Substitutions in a minibinder against alkyl hydroperoxide reductase protein F

The target is bacterial alkyl hydroperoxide reductase protein F, possibly just one domain of it.

Target sequence: MLDTNMKTQLRAYLEKLTKPVELIATLDDSAKSAEIKELLTEIAELSEKVTFKEDNTLAVRKPSFLITNPGSHQGPRFCRFSAGS

Starting binder sequence: MKKGELEEFTKEDKEYANNQIKLMIKFLGRPDEDPDKLEKEFTKEFNKGKKKYKKLIKEKRKKGEPTISKKTEEKFLIYMDILAILMIISIMN

Folding the sequences together gives this model.
């Protein structure tokens, strides 16, 4: 997705995180869900403080994901993936 | 693959990513300011750049100039949006 130079800048930026962050996805077996899983996994690889998890039991739109601190279920939920054409 | 669609990011696509990353770094360097104000200002500037980029790609397609596919554009925009949200969480915490 991004080149090595941009990833290096992002890794340095993410090192400034003071608290761990979790990307908690709620996915079905659609192609869109597979794409979201790939994207979130790629982002989690940029920082040890960013962790990818799946919780497909939540009664929310699929695909969607929550960005939050560990142990919290509060934070922005991102569920619109065909934004603003 | 449709005619006029590219497998690789163009200069304009990379400029969008670079500009948004620079914006993220700029706002992380302002820890003394009110986090709610920073989040609103960052979101405004990030969305401005996103709209400009989307307009550029739309215009290139209208003229028949080669661009990344609409599917690739969607993934790219989601990826950058996720990074912006991670930055906002960093400011608020």

All structures and binding outcomes here are computed predictions, and none comes from an experiment.

The first candidate carries A17Y in the binder's helix 1, where alanine rests against target M6. Where does it land relative to the parent, meaning the best design so far?

Prediction: Below it. The model cannot place this candidate on the target with confidence. The much larger tyrosine may be hard to accommodate in this version of the interface. The starting design remains the parent.

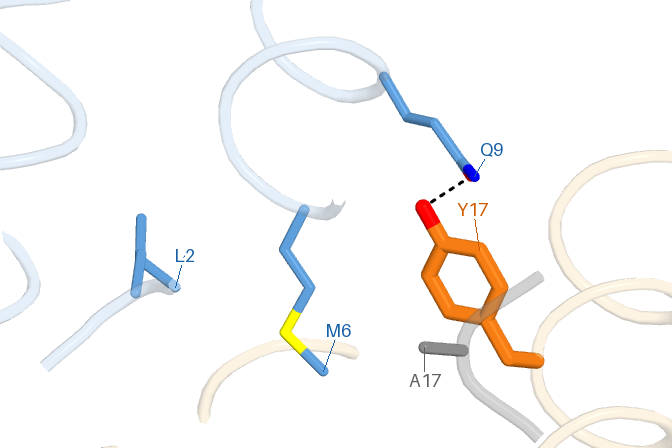
A17Y near target L2, M6 and Q9, with the old side chain gray, the new one orange and target residues blue. Here and below, any dashes link polar atoms that lie close in one sampled model; some don't hold up in repeat predictions, and the text doesn't count them.

Binder K71, in helix 3, forms a salt bridge with target E35. Is K71Q likely to harm binding?

Prediction: No, it is likely neutral. Glutamine makes no lasting target contact, while the backbone of binder L83 gains a hydrogen bond to target Y13 and binder I85 meets target P76. The salt bridge appears dispensable, and the parent stays.

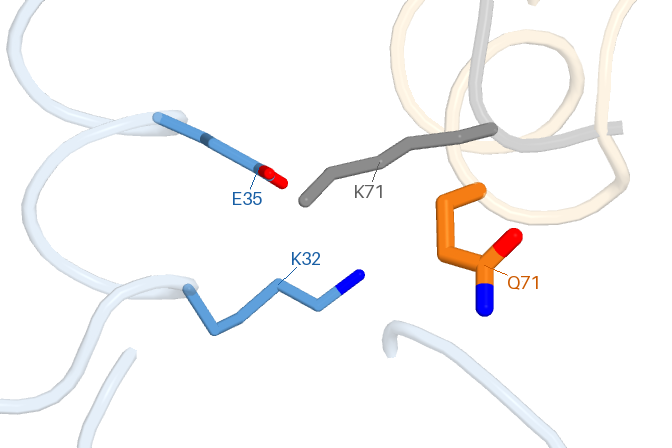
K71Q beside target K32 and E35.

I25D puts a negative charge in helix 1, replacing an isoleucine with no consistent target contact. Is this candidate the better binder?

Prediction: No, it is comparable and is not kept. Aspartate only grazes target Y13. Binder L86 gains contact with target I67, but binder F9, I21 and M24 lose theirs with target M1, L10 and Y13, respectively. These shifts seem to have little net effect.

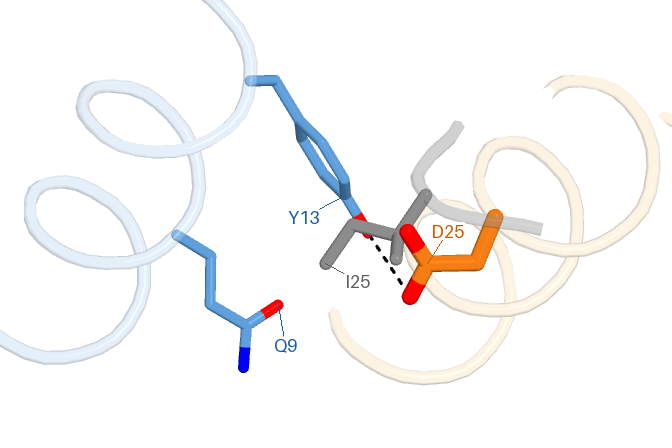
I25D beside target Q9 and Y13.

A17M enlarges the helix 1 alanine on target M6. With it, E74Y replaces a helix 3 glutamate that pairs with target K32 and hydrogen bonds to the backbone of target S82. Is the pair an upgrade?

Prediction: No, a downgrade, with no reliable bound arrangement. Crowding at position 17 or the loss of glutamate's polar partners could be responsible, but the two cannot be separated.

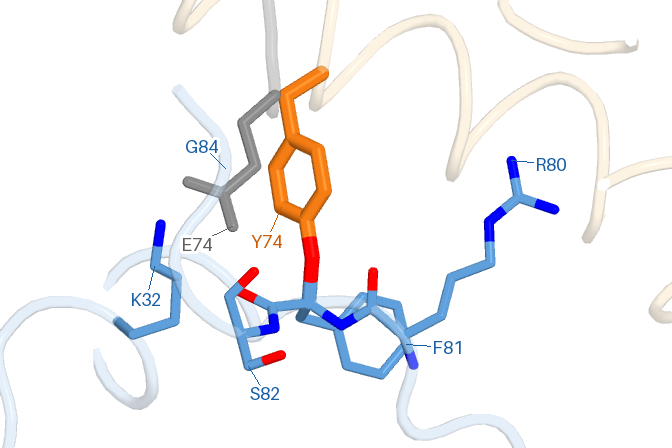
E74Y with target K32, R80, F81, S82 and G84.

Binder Y79, in helix 3, lies against target M1, L2 and I43. Does a Y79M candidate outperform the parent at binding?

Prediction: Yes, it outperforms, and Y79M is carried forward. Methionine keeps target L2 and I43 and reaches L10. Binder I25 now meets target K16, and binder L83 gains packing and a backbone hydrogen bond with target Y13. A flexible, nonpolar chain probably fits this hydrophobic patch better than a rigid ring bearing a hydroxyl.

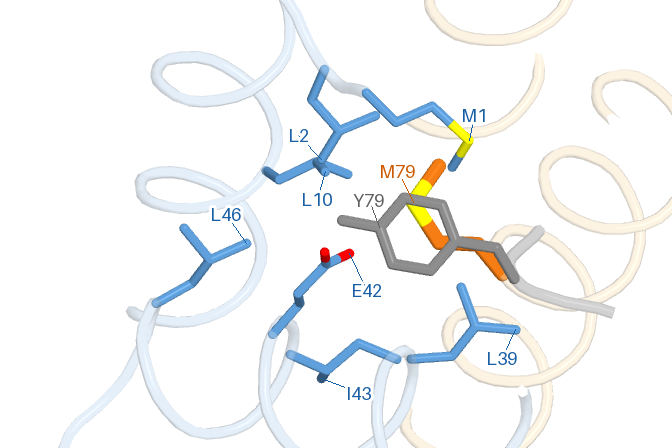
Y79M among target M1, L2, L10, L39, E42, I43 and L46.

The next candidate combines N18R, I21V and F76W. In helix 1, N18 brushes target Q9 and I21 sits against target Q9 and L10, while F76 in helix 3 touches target M6. Does it bind more or less avidly?

Prediction: Far less avidly, it seems. No dependable complex emerges. Valine may leave a gap, or the bulkier arginine and tryptophan may crowd the target helix, but no single substitution can be blamed.

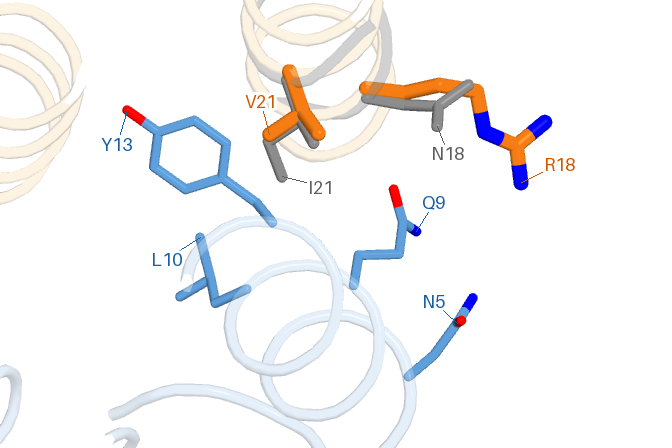
I21V and N18R laid onto the parent's pose, with target N5, Q9, L10 and Y13.

E73N removes a negative charge from helix 3, at a residue that only skims target G84. Where does this candidate land relative to the parent?

Prediction: Far below it. Its placement on the target is uncertain, and the glutamate's faint contact does not explain so large a drop.

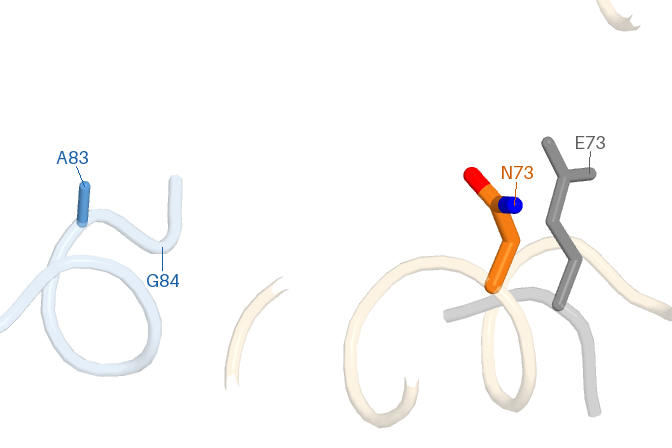
E73N near target A83 and G84.

F9I, K14Q and I25Q come together. The binder's loop residue F9 covers target M1, L2 and M6. In helix 1, K14 forms a salt bridge with target D3 and leans on target M6, and I25 meets target K16. Is the trio likely to harm binding?

Prediction: Yes, likely very harmful. I9 merely grazes target D3 and M6, Q14 scarcely reaches target N5, and Q25 lies on target Y13. Binder K71 loses its salt bridge to target E35, and binder L83 its hydrogen bond to target Y13. A looser hold on the target's N-terminus is a plausible cause.

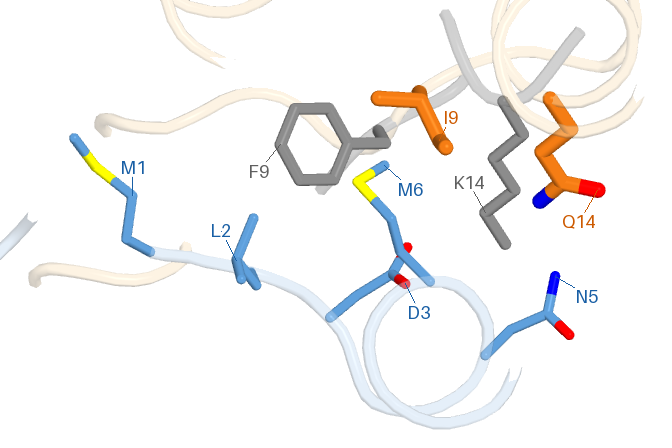
F9I and K14Q with target M1, L2, D3, N5 and M6.

Binder M24, in helix 1, rests on target Y13. Is the M24N candidate the better binder?

Prediction: No, it is worse. Asparagine still touches target Y13 and adds a hydrogen bond to it, and binder S90 gains one to target T18. Polar groups must shed water to form such bonds, so these may not repay the loss of methionine's nonpolar surface against the ring.

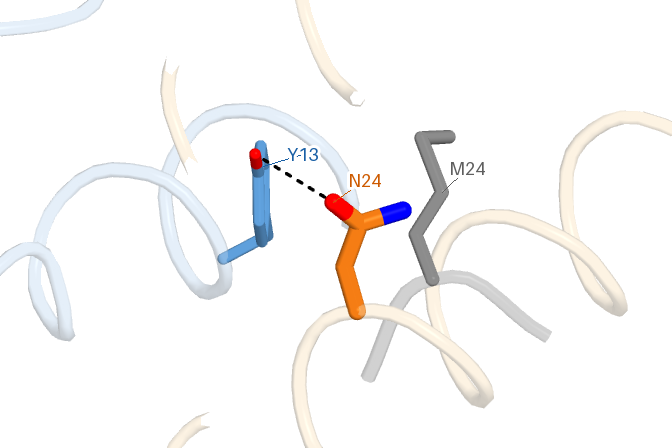
M24N beside target Y13.

Binder L86, in helix 3, contacts target V21. Is L86I, which moves the side chain's branch point, an upgrade?

Prediction: No, more of a sidegrade, so the parent stays. Isoleucine touches target L17 as well as V21. This hydrophobic patch seems to accept either shape.

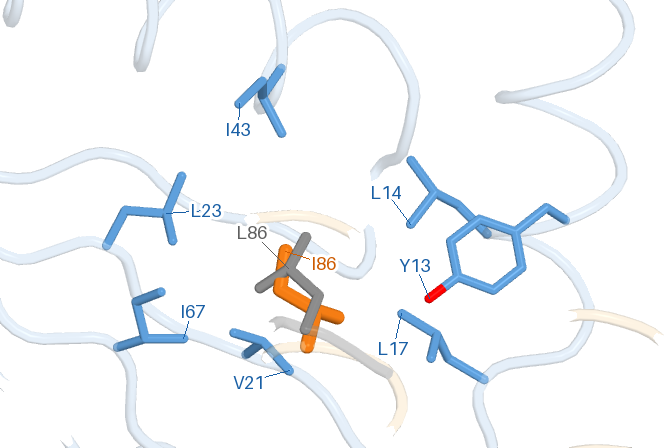
L86I among target Y13, L14, L17, V21, L23, I43 and I67.

Another candidate joins I21Q, M24A and L77A. In helix 1, I21 contacts target Q9 and L10 and M24 contacts target Y13, while L77 in helix 3 has no regular target partner. Does it outperform the parent?

Prediction: No, it underperforms. Q21 lies against target A12 and Y13, and A24 still reaches that tyrosine. Hydrogen bonds disappear from binder L83 to target Y13 and from binder N93 to target K19 and N69. Thinner hydrophobic cover may loosen the interface, though the individual effects are unresolved.

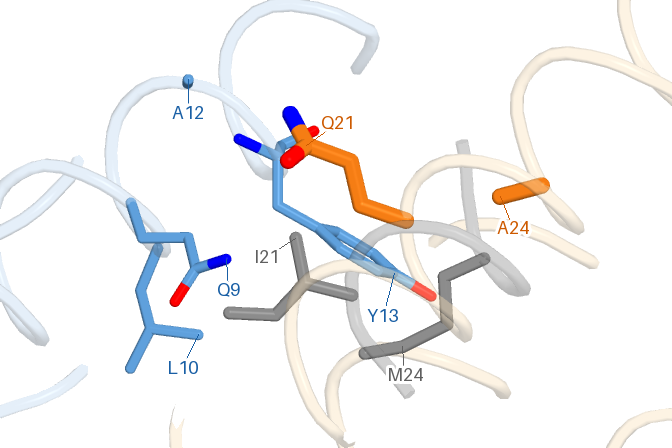
I21Q and M24A with target Q9, L10, A12 and Y13.

I21L alters the helix 1 residue on target Q9 and L10. Alongside it, E74R reverses the charge of a helix 3 glutamate that pairs with target K32, touches target A83 and sits near the similarly charged target E35. Does this candidate bind more or less avidly?

Prediction: Less avidly, it seems. L21 keeps both contacts and adds target Y13. R74 forms a salt bridge with target E35 but lies close to the positive target K32. Binder K75 gains contact with target E35, and binder N93 loses its backbone bond to target K19. Repulsion from K32 may contribute, although the leucine could too.

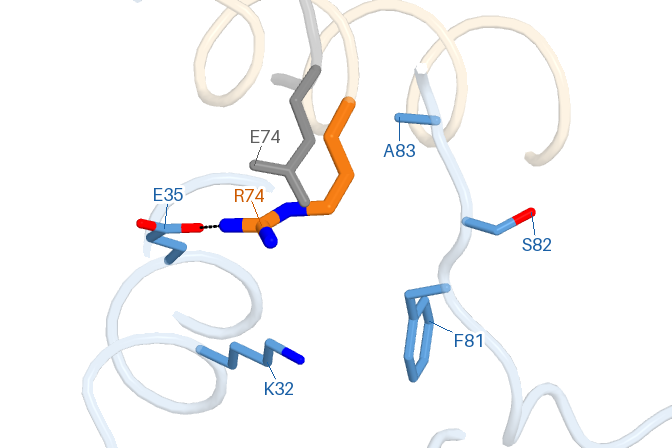
E74R with target K32, E35, F81, S82 and A83.

I25V, K54T and M79Y change one residue in each binder helix. I25 touches target K16, K54 has no stable target contact, and M79 nestles among target L2, L10 and I43. Where does this candidate land?

Prediction: Far below the parent. V25 hardly reaches target K16, and T54 remains without a partner. Y79 keeps methionine's contacts and adds target L39 and L46. Binder K75 gains target E35, while binder I21 loses target Q9. The drop agrees with the earlier preference for methionine and suggests that touching more residues need not mean fitting better, though the other substitutions may share the cost.

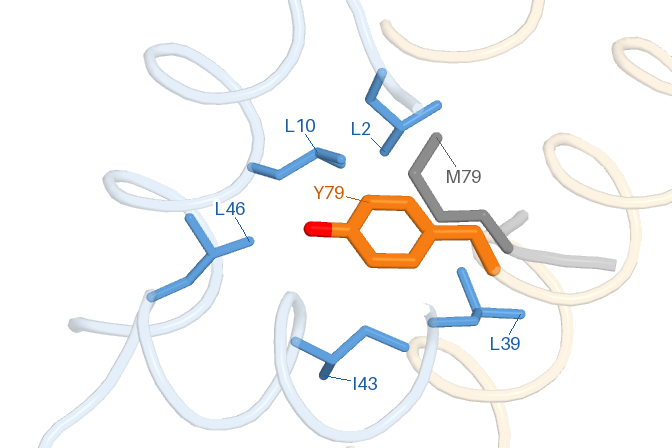
M79Y among target L2, L10, L39, I43 and L46.

A17Y is now made in the parent carrying M79, where the helix 1 alanine only brushes target M6. Is it likely to harm binding?

Prediction: No, it is likely beneficial, and it joins the parent. Tyrosine lies against target M6 and Q9 and hydrogen bonds to the backbone of target M6 and L10. Binder I21 loses target Q9, and binder N93 loses its backbone bond to target K19. The same substitution fares worse when binder position 79 is tyrosine, the only difference between the two parents. Methionine there may let the helices settle so that the new ring has room.

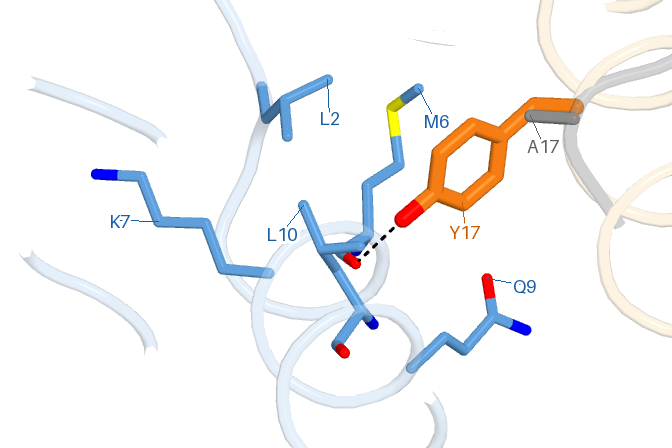
A17Y with target L2, M6, K7, Q9 and L10.

I85P, L86I and S90R all fall in helix 3. I85 contacts target I67 and F78, L86 contacts target L17 and V21, and S90 just reaches target L17. Is this candidate the better binder?

Prediction: No, it is far worse, and the model finds no convincing way to seat it. Proline is the natural suspect because it lacks the backbone hydrogen bond donor that a helix uses. L86I alone is neutral in an earlier parent, but the bulky arginine cannot be excluded.

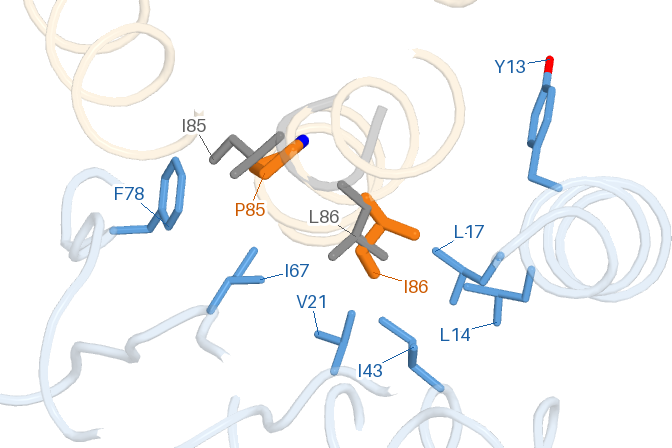
L86I and I85P with target Y13, L14, L17, V21, I43, I67 and F78.

P31L changes a binder loop residue with no persistent target contact. It comes with L86I and M87T in helix 3, where L86 touches target L17 and V21 and the backbone of M87 hydrogen bonds to target Y13. Is the combination an upgrade?

Prediction: Yes, an upgrade, and all three are kept. L31 grazes target T18, I86 holds the same partners, and T87 adds a side-chain hydrogen bond to target Y13 while keeping the backbone one. Binder I21, I25 and L28 gain contacts with target Q9, Y13 and K16, respectively. A closer fit around the tyrosine may explain the gain, but threonine's share is not isolated.

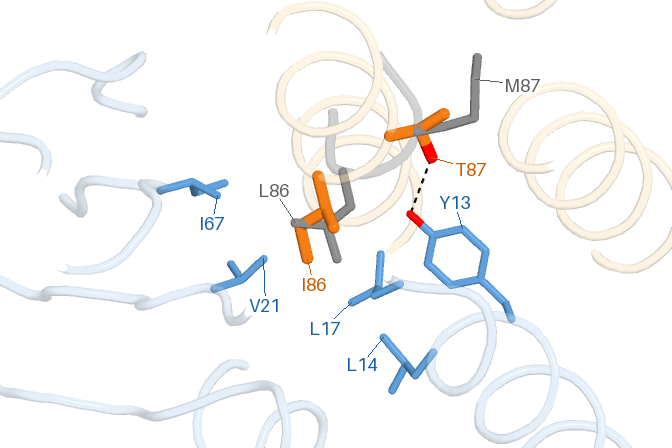
L86I and M87T with target Y13, L14, L17, V21 and I67.

I85A trims the helix 3 isoleucine that lies on target I67 and F78. Does this candidate outperform the parent?

Prediction: No, they perform alike, and the parent stays. Alanine keeps target F78 and gives up I67, suggesting that a large side chain is unnecessary here.

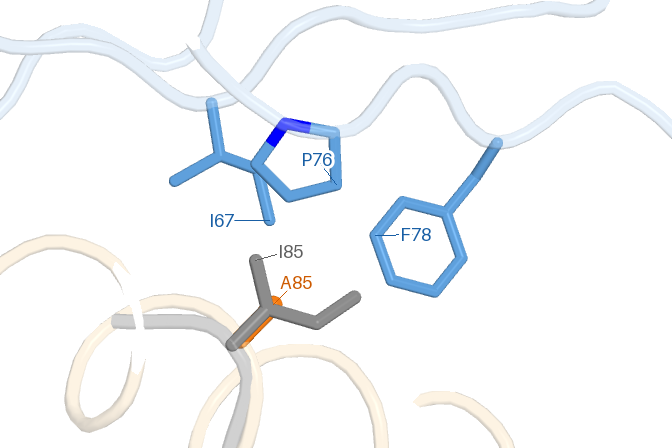
I85A near target I67, P76 and F78.

I78M is paired with I85A in helix 3. Binder I78 rests on target L39, and I85 on target I67 and F78. Does this candidate bind more or less avidly?

Prediction: More avidly, it seems, and both substitutions are kept. M78 spans target L39 and F81, while A85 retains target F78. Binder I89 gains target T68, and binder K71 loses its salt bridge to target E35. Since I85A alone is neutral, I78M probably supplies the gain, at least alongside alanine, perhaps because its longer chain reaches the phenylalanine ring.

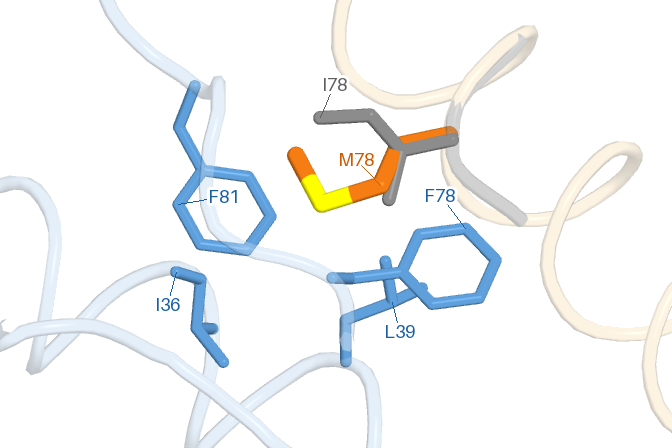
I78M with target I36, L39, F78 and F81.

This last candidate is the best overall. It carries A17Y, P31L, I78M, Y79M, I85A, L86I and M87T, has a confidently modelled interface, and is predicted to bind far better than the start.

Final binder sequence: MKKGELEEFTKEDKEYYNNQIKLMIKFLGRLDEDPDKLEKEFTKEFNKGKKKYKKLIKEKRKKGEPTISKKTEEKFLMMMDILAAITIISIMN

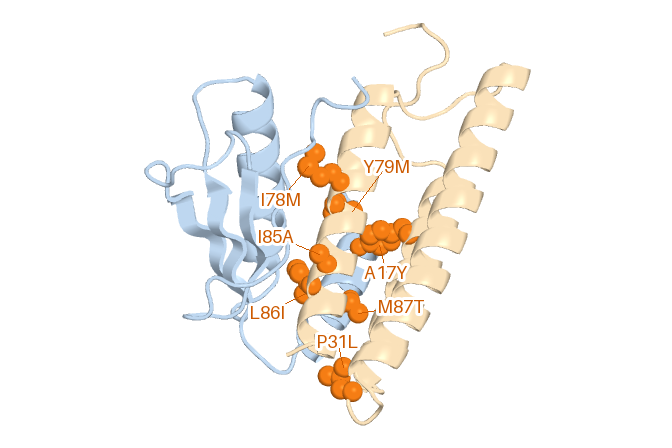
The final complex, with the target pale blue, the binder pale orange and side chains that differ from the start as orange spheres.

The predictions favor a binder whose helix 3 presents a largely nonpolar face. Flexible methionines suit position 78, against target L39 and F81, and position 79, against target M1, L2 and L39. Aliphatic residues at binder 82, 83, 86 and 89 cover target L10, L17, V21, I43, F65 and I67. Position 86 accepts leucine or isoleucine, and 85 can be as small as alanine.

Around target Y13, the favored design places hydrophobic residues at binder 21, 24, 25 and 28 and a hydrogen-bonding threonine at 87. Near the target's N-terminus it keeps binder F9 on target M1 and M6 and binder K14 opposite target D3. Tyrosine at 17 is favored when 79 is methionine. At the edge, binder E74 stays paired with target K32, whereas the salt bridge from binder K71 appears optional.

The predictions argue against tyrosine at binder 79 and asparagine at 24 or 73. With less certainty, because they come only in combinations, they also discourage proline within helix 3, arginine or tyrosine at 74, a smaller or polar residue at 21, and replacing binder F9 and K14.